# A minibinder against a Phyllobacteriaceae DUF3768 protein

The starting design is a 74-residue minibinder that lays a four-stranded sheet against its target, a DUF3768 domain-containing protein from Phyllobacteriaceae. All structures and binding effects here are computed predictions, not measurements.

Target sequence: MLDENLVKIRQLNDDLRIRRLGGTIVITAGIAGLGASAVTKTIAAIAAFDAFTPENDPNGEHDCAVMTVDGVKIIWKIDYYDLKRQFLSPDASDRNVTSRVMTVMRADEY

Starting binder: NDDDNFLYPLGGLIVKEDEDHVLYIQYFYTADGKGAAALLYEDKKTKDFELLGEAPFVVDPENFDPEDLVKLFQ

This is the structural model for those sequences.
């Protein structure tokens, strides 16, 4: 049986990435500078991403990846904060105590 | 901190929705109120979308109402 906390964390991360639910999405100046159309394509490509492997996602959380969208190499990463965004979440599997933030950036900004 | 000036919230506004599709505006803006918006027509099942338009905008971040972005695409 899969770890219940891992299953929940993955589902919460996938809900944010794929459905834009349960958290906040922010973009860096490097992503915003691509323009609204390119940002839209990038967000859609992140939602469609399914190339997780044991090597790039060893914990199985679906919390980050590196990918290329229209020739631009980007990184997206989900971080788990407490509700005040001051400290790490006390329990990343519990949406009631977690502020989940996905940051999208160019790979050269990381 | 330093990232607040380089991290731009990405927001959405549903303009119209039916059983199969949603017409919505995806937008972002900086702390100085300069932003860009895209009008999207999305299939709710597949998440495929068609970009219908895009426009820059300027707002006062302290008095921004996302509903005002609809005017960009009239």
């Amino acid at each position: 049986m899969l770890d219940e906390n891992l299953v929940k964390i993955r589902q919460l991360n996938d809900d944010l990435r794929i459905r834009r639910l349960g958290g906040t999405i922010v973009i860096t100046a490097g992503i915003a500078g691509l323009g609204a159309s390119a940002v839209t394509k990038t967000i859609a490509a992140i939602a469609a991403f399914d190339a997780f492997t044991p090597e790039n996602d060893p914990n199985g959380e679906h919390d980050c990846a590196v990918m290329t969208v229209d020739g631009v190499k980007i990184i997206w990463k989900i971080d788990y904060y407490d509700l005040k965004r001051q400290f790490l979440s006390p329990d990343a599997s519990d949406r009631n105590v977690t502020s989940r933030v996905m940051t999208v950036m160019r790979a050269d900004e990381y | 901190n330093d990232d607040d000036n380089f991290l731009y919230p990405l927001g959405g506004l549903i303009v119209k929705e039916d059983e199969d599709h949603v017409l919505y505006i995806q937008y972002f803006y900086t702390a100085d109120g300069k932003g860009a918006a895209a009008l999207l027509y999305e299939d709710k099942k597949t998440k495929d979308f068609e970009l219908l338009g895009e426009a820059p905008f300027v707002v006062d971040p302290e008095n921004f109402d996302p509903e005002d972005l609809v005017k960009l695409f009239q």

The binder's first strand pairs with a target strand, Tyr8 and Leu10 making backbone hydrogen bonds to target Ile27 and Ile25. Binder Phe28 rests among nonpolar target side chains, while binder Leu40, Phe49, Leu51 and Glu54 line the target helix spanning Ala36 to Ala44.

## Trial 1: p.Ala36Leu

Binder Ala36, in strand 3, touches the target's own Ala36. The predicted interaction between the target and the p.Ala36Leu variant is essentially unaffected. Leucine meets the same partner, while other contacts shift in both directions. The starting design remains the current lead.

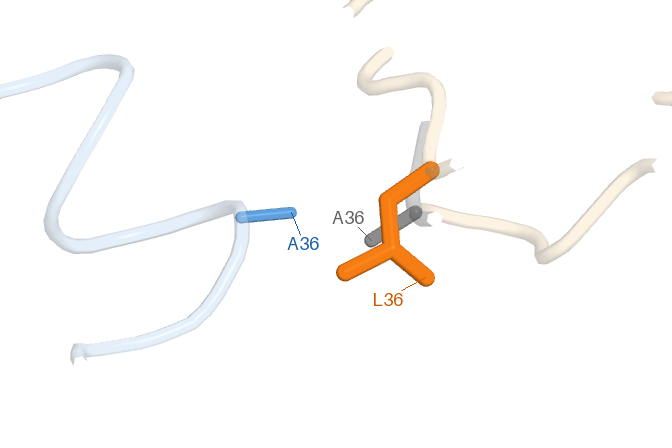
The p.Ala36Leu change beside target Ala36, with the old side chain gray, the new one orange and the target blue. Dashes in these pictures mark polar contacts in a single prediction; the text goes by what most predictions agree on, which may be fewer bonds.

## Trial 2: p.Leu51Ile

Binder Leu51, in strand 4, lies against target Ser37. Carrying p.Leu51Ile, the binder is predicted to interact more strongly than the current lead, and the change is kept. Isoleucine reaches target Thr40 and Lys41 as well as Ser37, suggesting that a side chain branched nearer the backbone fits this helix better. The gain comes although binder Tyr24 and Glu42 lose their polar links to target Arg20.

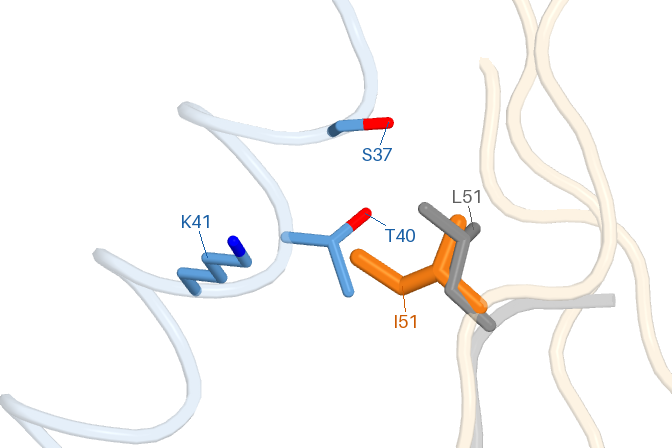
The p.Leu51Ile change with target Ser37, Thr40 and Lys41.

## Trial 3: p.Glu54Leu

Binder Glu54, in strand 4, hydrogen-bonds to the backbone of target Ala36 and Ser37. Modelled engagement of the target by the p.Glu54Leu variant wanes sharply, so glutamate stays. The variant has no reliable placement. A likely reason is that the carboxylate caps exposed backbone NH groups at the start of the target helix, which leucine cannot do.

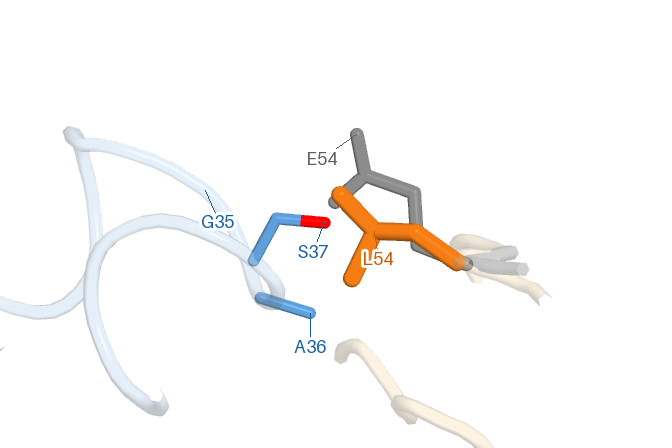
The p.Glu54Leu variant laid onto the earlier design's pose, near target Gly35, Ala36 and Ser37.

## Trial 4: p.Phe6Lys

Binder Phe6, in a loop, only grazes target Ile27, Thr28 and Ala29. The computed call on p.Phe6Lys is no difference, and the current lead stands. Lysine is equally peripheral, which suggests that the ring contributes little.

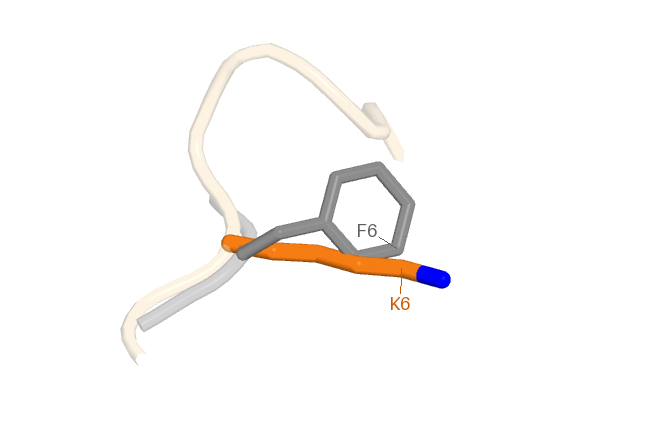
The p.Phe6Lys change, with no target residue close enough to draw.

## Trial 5: p.Phe28Leu

Binder Phe28, in strand 2, nestles against target Ile27, Ala32 and Val39. If p.Phe28Leu is introduced, binding is expected to weaken greatly, so phenylalanine is retained. No trustworthy arrangement of the complex emerges. Although also hydrophobic, leucine probably lacks the reach and broad face needed to cover this patch between the target's strand and helices.

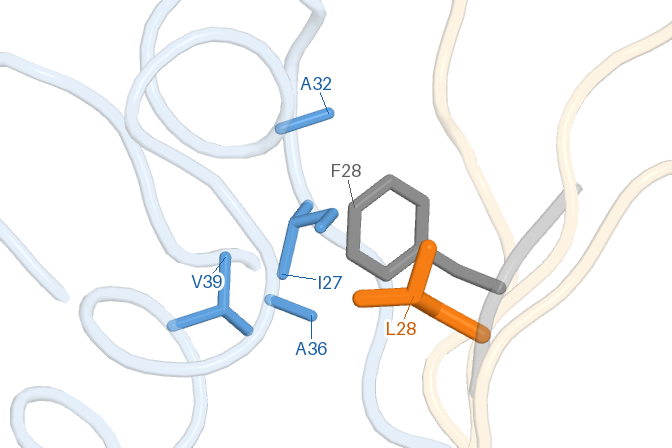
The p.Phe28Leu change with target Ile27, Ala32, Ala36 and Val39.

## Trial 6: p.Ala36Leu

Binder Ala36 still touches target Ala36, now in a design carrying Ile51. For predicted binding, p.Ala36Leu is inconsequential and is not kept. Leucine settles against target Gly35, while binder Tyr8 and Pro9 lose some packing against the target strand. The extra bulk seems to rearrange contacts without improving the fit.

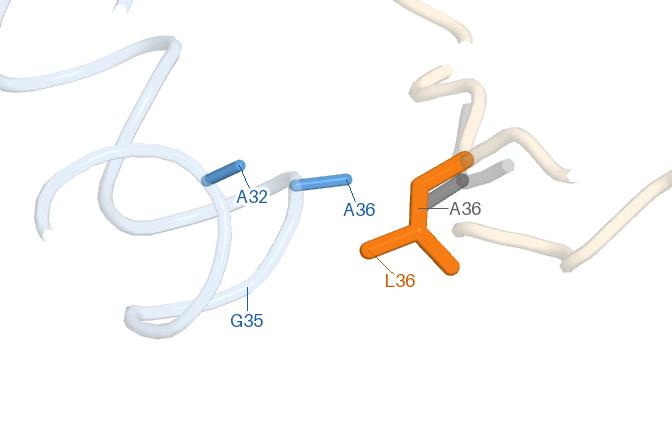
The p.Ala36Leu change with target Ala32, Gly35 and Ala36.

## Trial 7: p.Gln26Met

Binder Gln26, in strand 2, hydrogen-bonds to target Arg20 and Thr40. The modelled interaction with the p.Gln26Met variant is about the same, and glutamine stays. Methionine leans on target Val39 and Thr40, so nonpolar contact plausibly compensates for the lost hydrogen bonds.

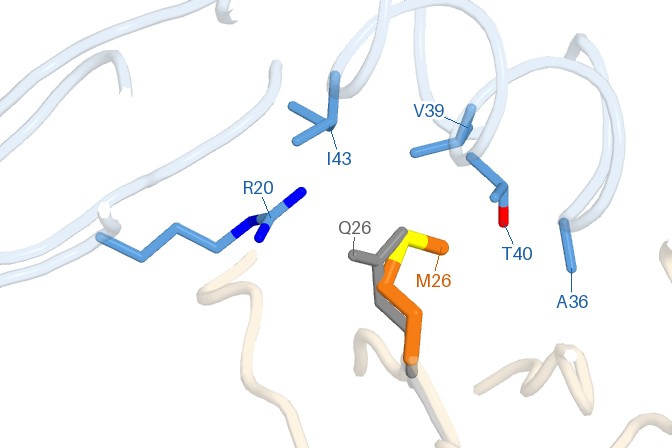
The p.Gln26Met change with target Arg20, Val39, Thr40 and Ile43.

## Trial 8: p.Phe6Ile

Binder Phe6 skims target residues Ile27 to Ala29. Carrying p.Phe6Ile, the binder matches the current lead in predicted binding, and the change is set aside. Isoleucine makes equally faint contact, apparently finding little surface to bury against.

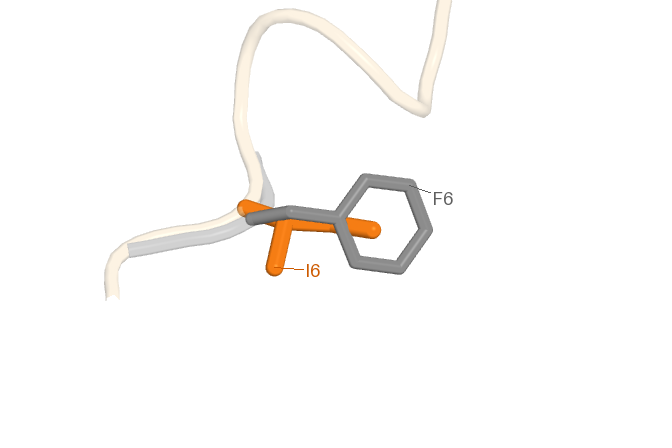
The p.Phe6Ile change, with no target residue in drawing range.

## Trial 9: p.Phe6Thr

A small polar residue replaces binder Phe6 at the same loosely held edge. Computed engagement by the p.Phe6Thr variant persists unchanged, as does the current lead. Threonine also just brushes the target, suggesting that neither size nor polarity matters much here.

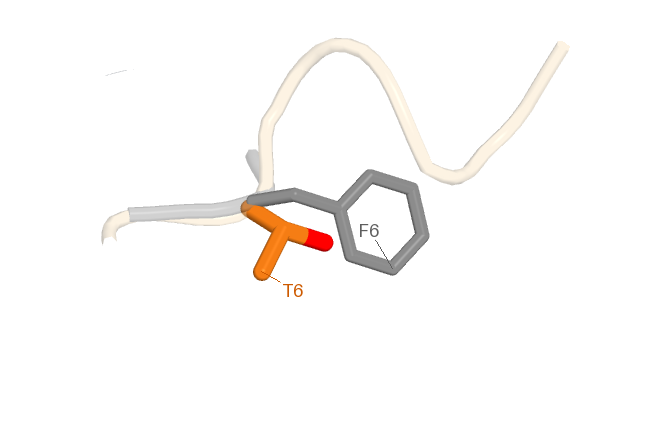
The p.Phe6Thr change, with no target residue near enough to show.

## Trial 10: p.Glu54Tyr

Binder Glu54 touches target Ser37 and bonds to the backbone there and at Ala36. The predicted call on p.Glu54Tyr is far worse, and the change is dropped. The variant cannot be placed with confidence. Tyrosine can form hydrogen bonds, but its neutral hydroxyl on a bulky ring is probably a poor substitute for a carboxylate.

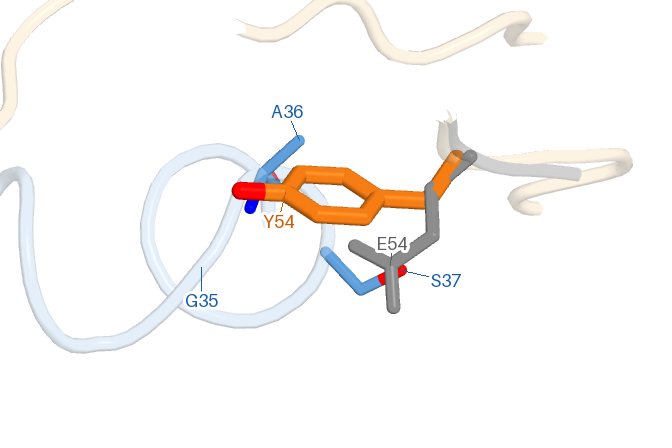
The p.Glu54Tyr variant laid onto the earlier design's pose, near target Gly35, Ala36 and Ser37.

## Trial 11: p.Glu54His

Histidine now replaces binder Glu54, the hydrogen-bond partner of target Ala36 and Ser37. If p.Glu54His is introduced, binding is predicted to weaken, so glutamate again stays. Histidine hardly reaches either residue, and new contacts from binder Tyr24 to target Arg20 do not make up the loss. All three replacements remove a negative charge, which likely suits the partially positive start of the helix.

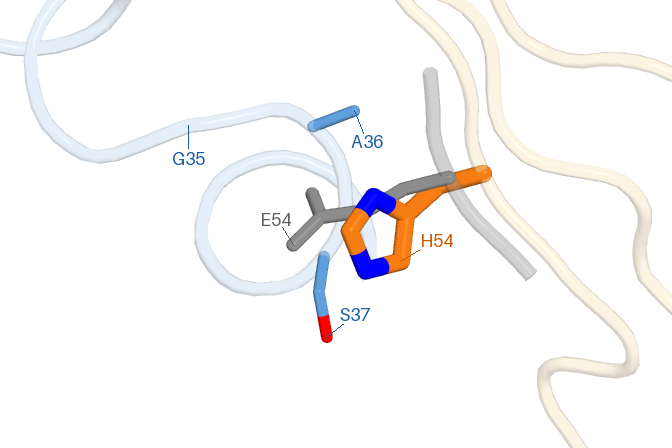
The p.Glu54His change with target Gly35, Ala36 and Ser37.

## Trial 12: p.Gly12Asp

Binder Gly12, in strand 1, has no lasting contact with the target. For predicted binding, p.Gly12Asp is highly beneficial, and it joins Ile51 in the current lead. Aspartate forms a salt bridge with target Arg20, and binder Phe49 gains contact with target Lys41. The likely source of the gain is a complementary charge at a position that had no side chain to offer.

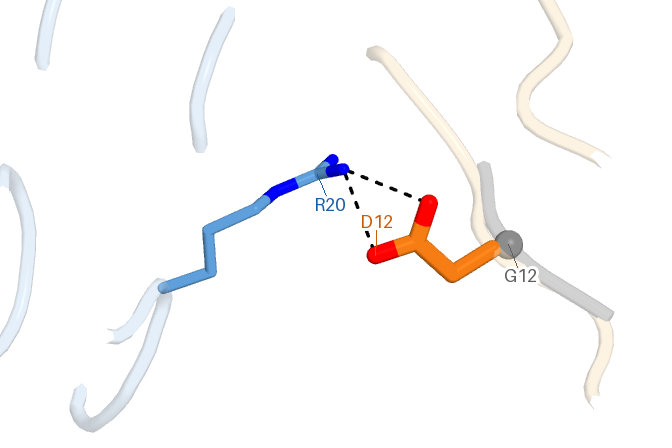
The p.Gly12Asp change with target Arg20.

## Trial 13: p.Pro9Ile

Binder Pro9, in strand 1, rests on target Val26. The predicted interaction between the target and the p.Pro9Ile variant benefits, and the change is carried forward. Local contacts do not explain this, since isoleucine only grazes target Ile25 and Val26. Elsewhere, binder Gln26 trades its hydrogen bond to target Thr40 for packing against Thr40 and Ile43. Isoleucine favors strands whereas proline tends to distort them, so the pairing strand may become more regular.

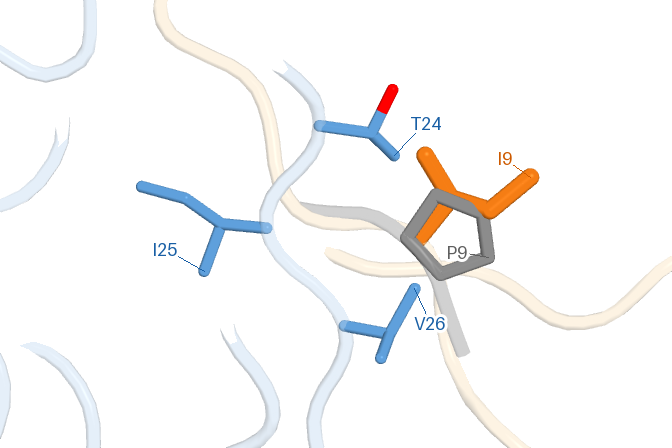
The p.Pro9Ile change with target Thr24, Ile25 and Val26.

## Trial 14: p.Leu7Tyr

Binder Leu7, in strand 1, spans target Val26 and Thr28. Carrying p.Leu7Tyr, the binder forms a modelled interaction that matches that of the current lead, and leucine stays. Tyrosine keeps only the Thr28 contact, so touching both residues appears unnecessary.

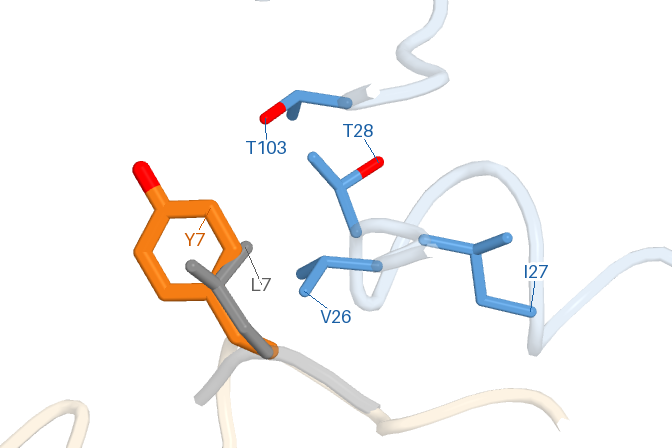
The p.Leu7Tyr change with target Val26, Ile27, Thr28 and Thr103.

## Trial 15: p.Phe6Lys

With Ile9 and Asp12 in place, binder Phe6 still makes scant contact with the target. Predicted engagement by the p.Phe6Lys variant holds level, and the change is not adopted. Lysine hydrogen-bonds to target Ala29, but backbone to backbone, which need not depend on its side chain.

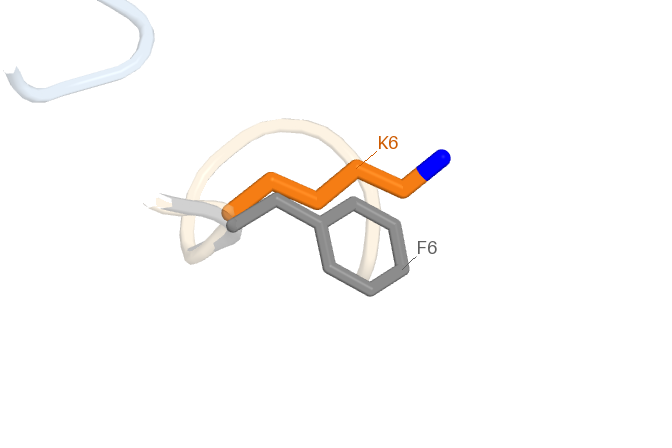
The p.Phe6Lys change, with no target residue close enough to appear.

## Trial 16: p.Leu7Ile

Binder Leu7, lying across target Val26 and Thr28, is exchanged for its isomer. The computed call on p.Leu7Ile is no difference, leaving the current lead in place. Isoleucine preserves both contacts, so this site seems indifferent to branching.

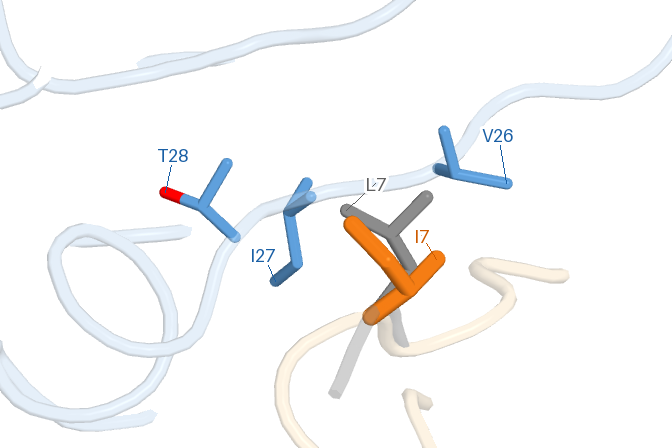
The p.Leu7Ile change with target Val26, Ile27 and Thr28.

## Trial 17: p.Ala38Val

Binder Ala38, in strand 3, touches target Ala36. If p.Ala38Val is introduced, binding is expected to stay about the same, so alanine remains. Valine additionally reaches target Thr40, but binder Glu54 loses its bond to the backbone of target Ala36. These and other shifts may cancel.

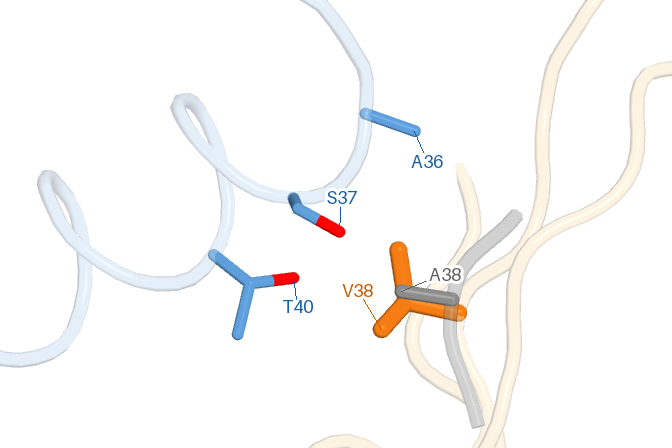
The p.Ala38Val change with target Ala36, Ser37 and Thr40.

## What the target wants from a binder

The best design overall carries p.Pro9Ile/p.Gly12Asp/p.Leu51Ile. It has a confidently modelled interface and is predicted to bind far better than the start.

Final binder: NDDDNFLYILGDLIVKEDEDHVLYIQYFYTADGKGAAALLYEDKKTKDFEILGEAPFVVDPENFDPEDLVKLFQ

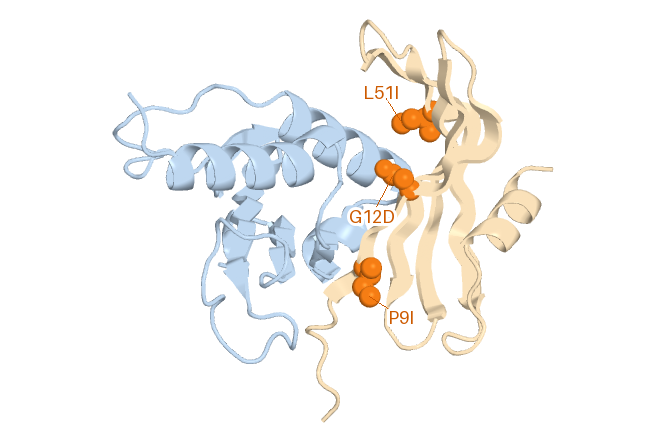
The final complex, with the target pale blue, the binder pale orange and side chains that differ from the start as orange spheres.

The predictions favor a binder strand that pairs through Tyr8 and Leu10 with target Ile27 and Ile25, with isoleucine rather than proline at binder position 9. They favor two acidic binder residues, Asp12 facing target Arg20 and Glu54 meeting the backbone of target Ala36 and Ser37. For packing, they favor the ring of binder Phe28 over target Ile27, Ala32, Ala36 and Val39, and binder Ile51 against target Ser37 and Lys41.

Binder positions 6, 7, 26, 36 and 38 tolerate the substitutions tried without predicted gain. The changes to avoid, on these predictions, are shrinking binder Phe28 to leucine and exchanging the carboxylate of binder Glu54 for an aliphatic or aromatic side chain.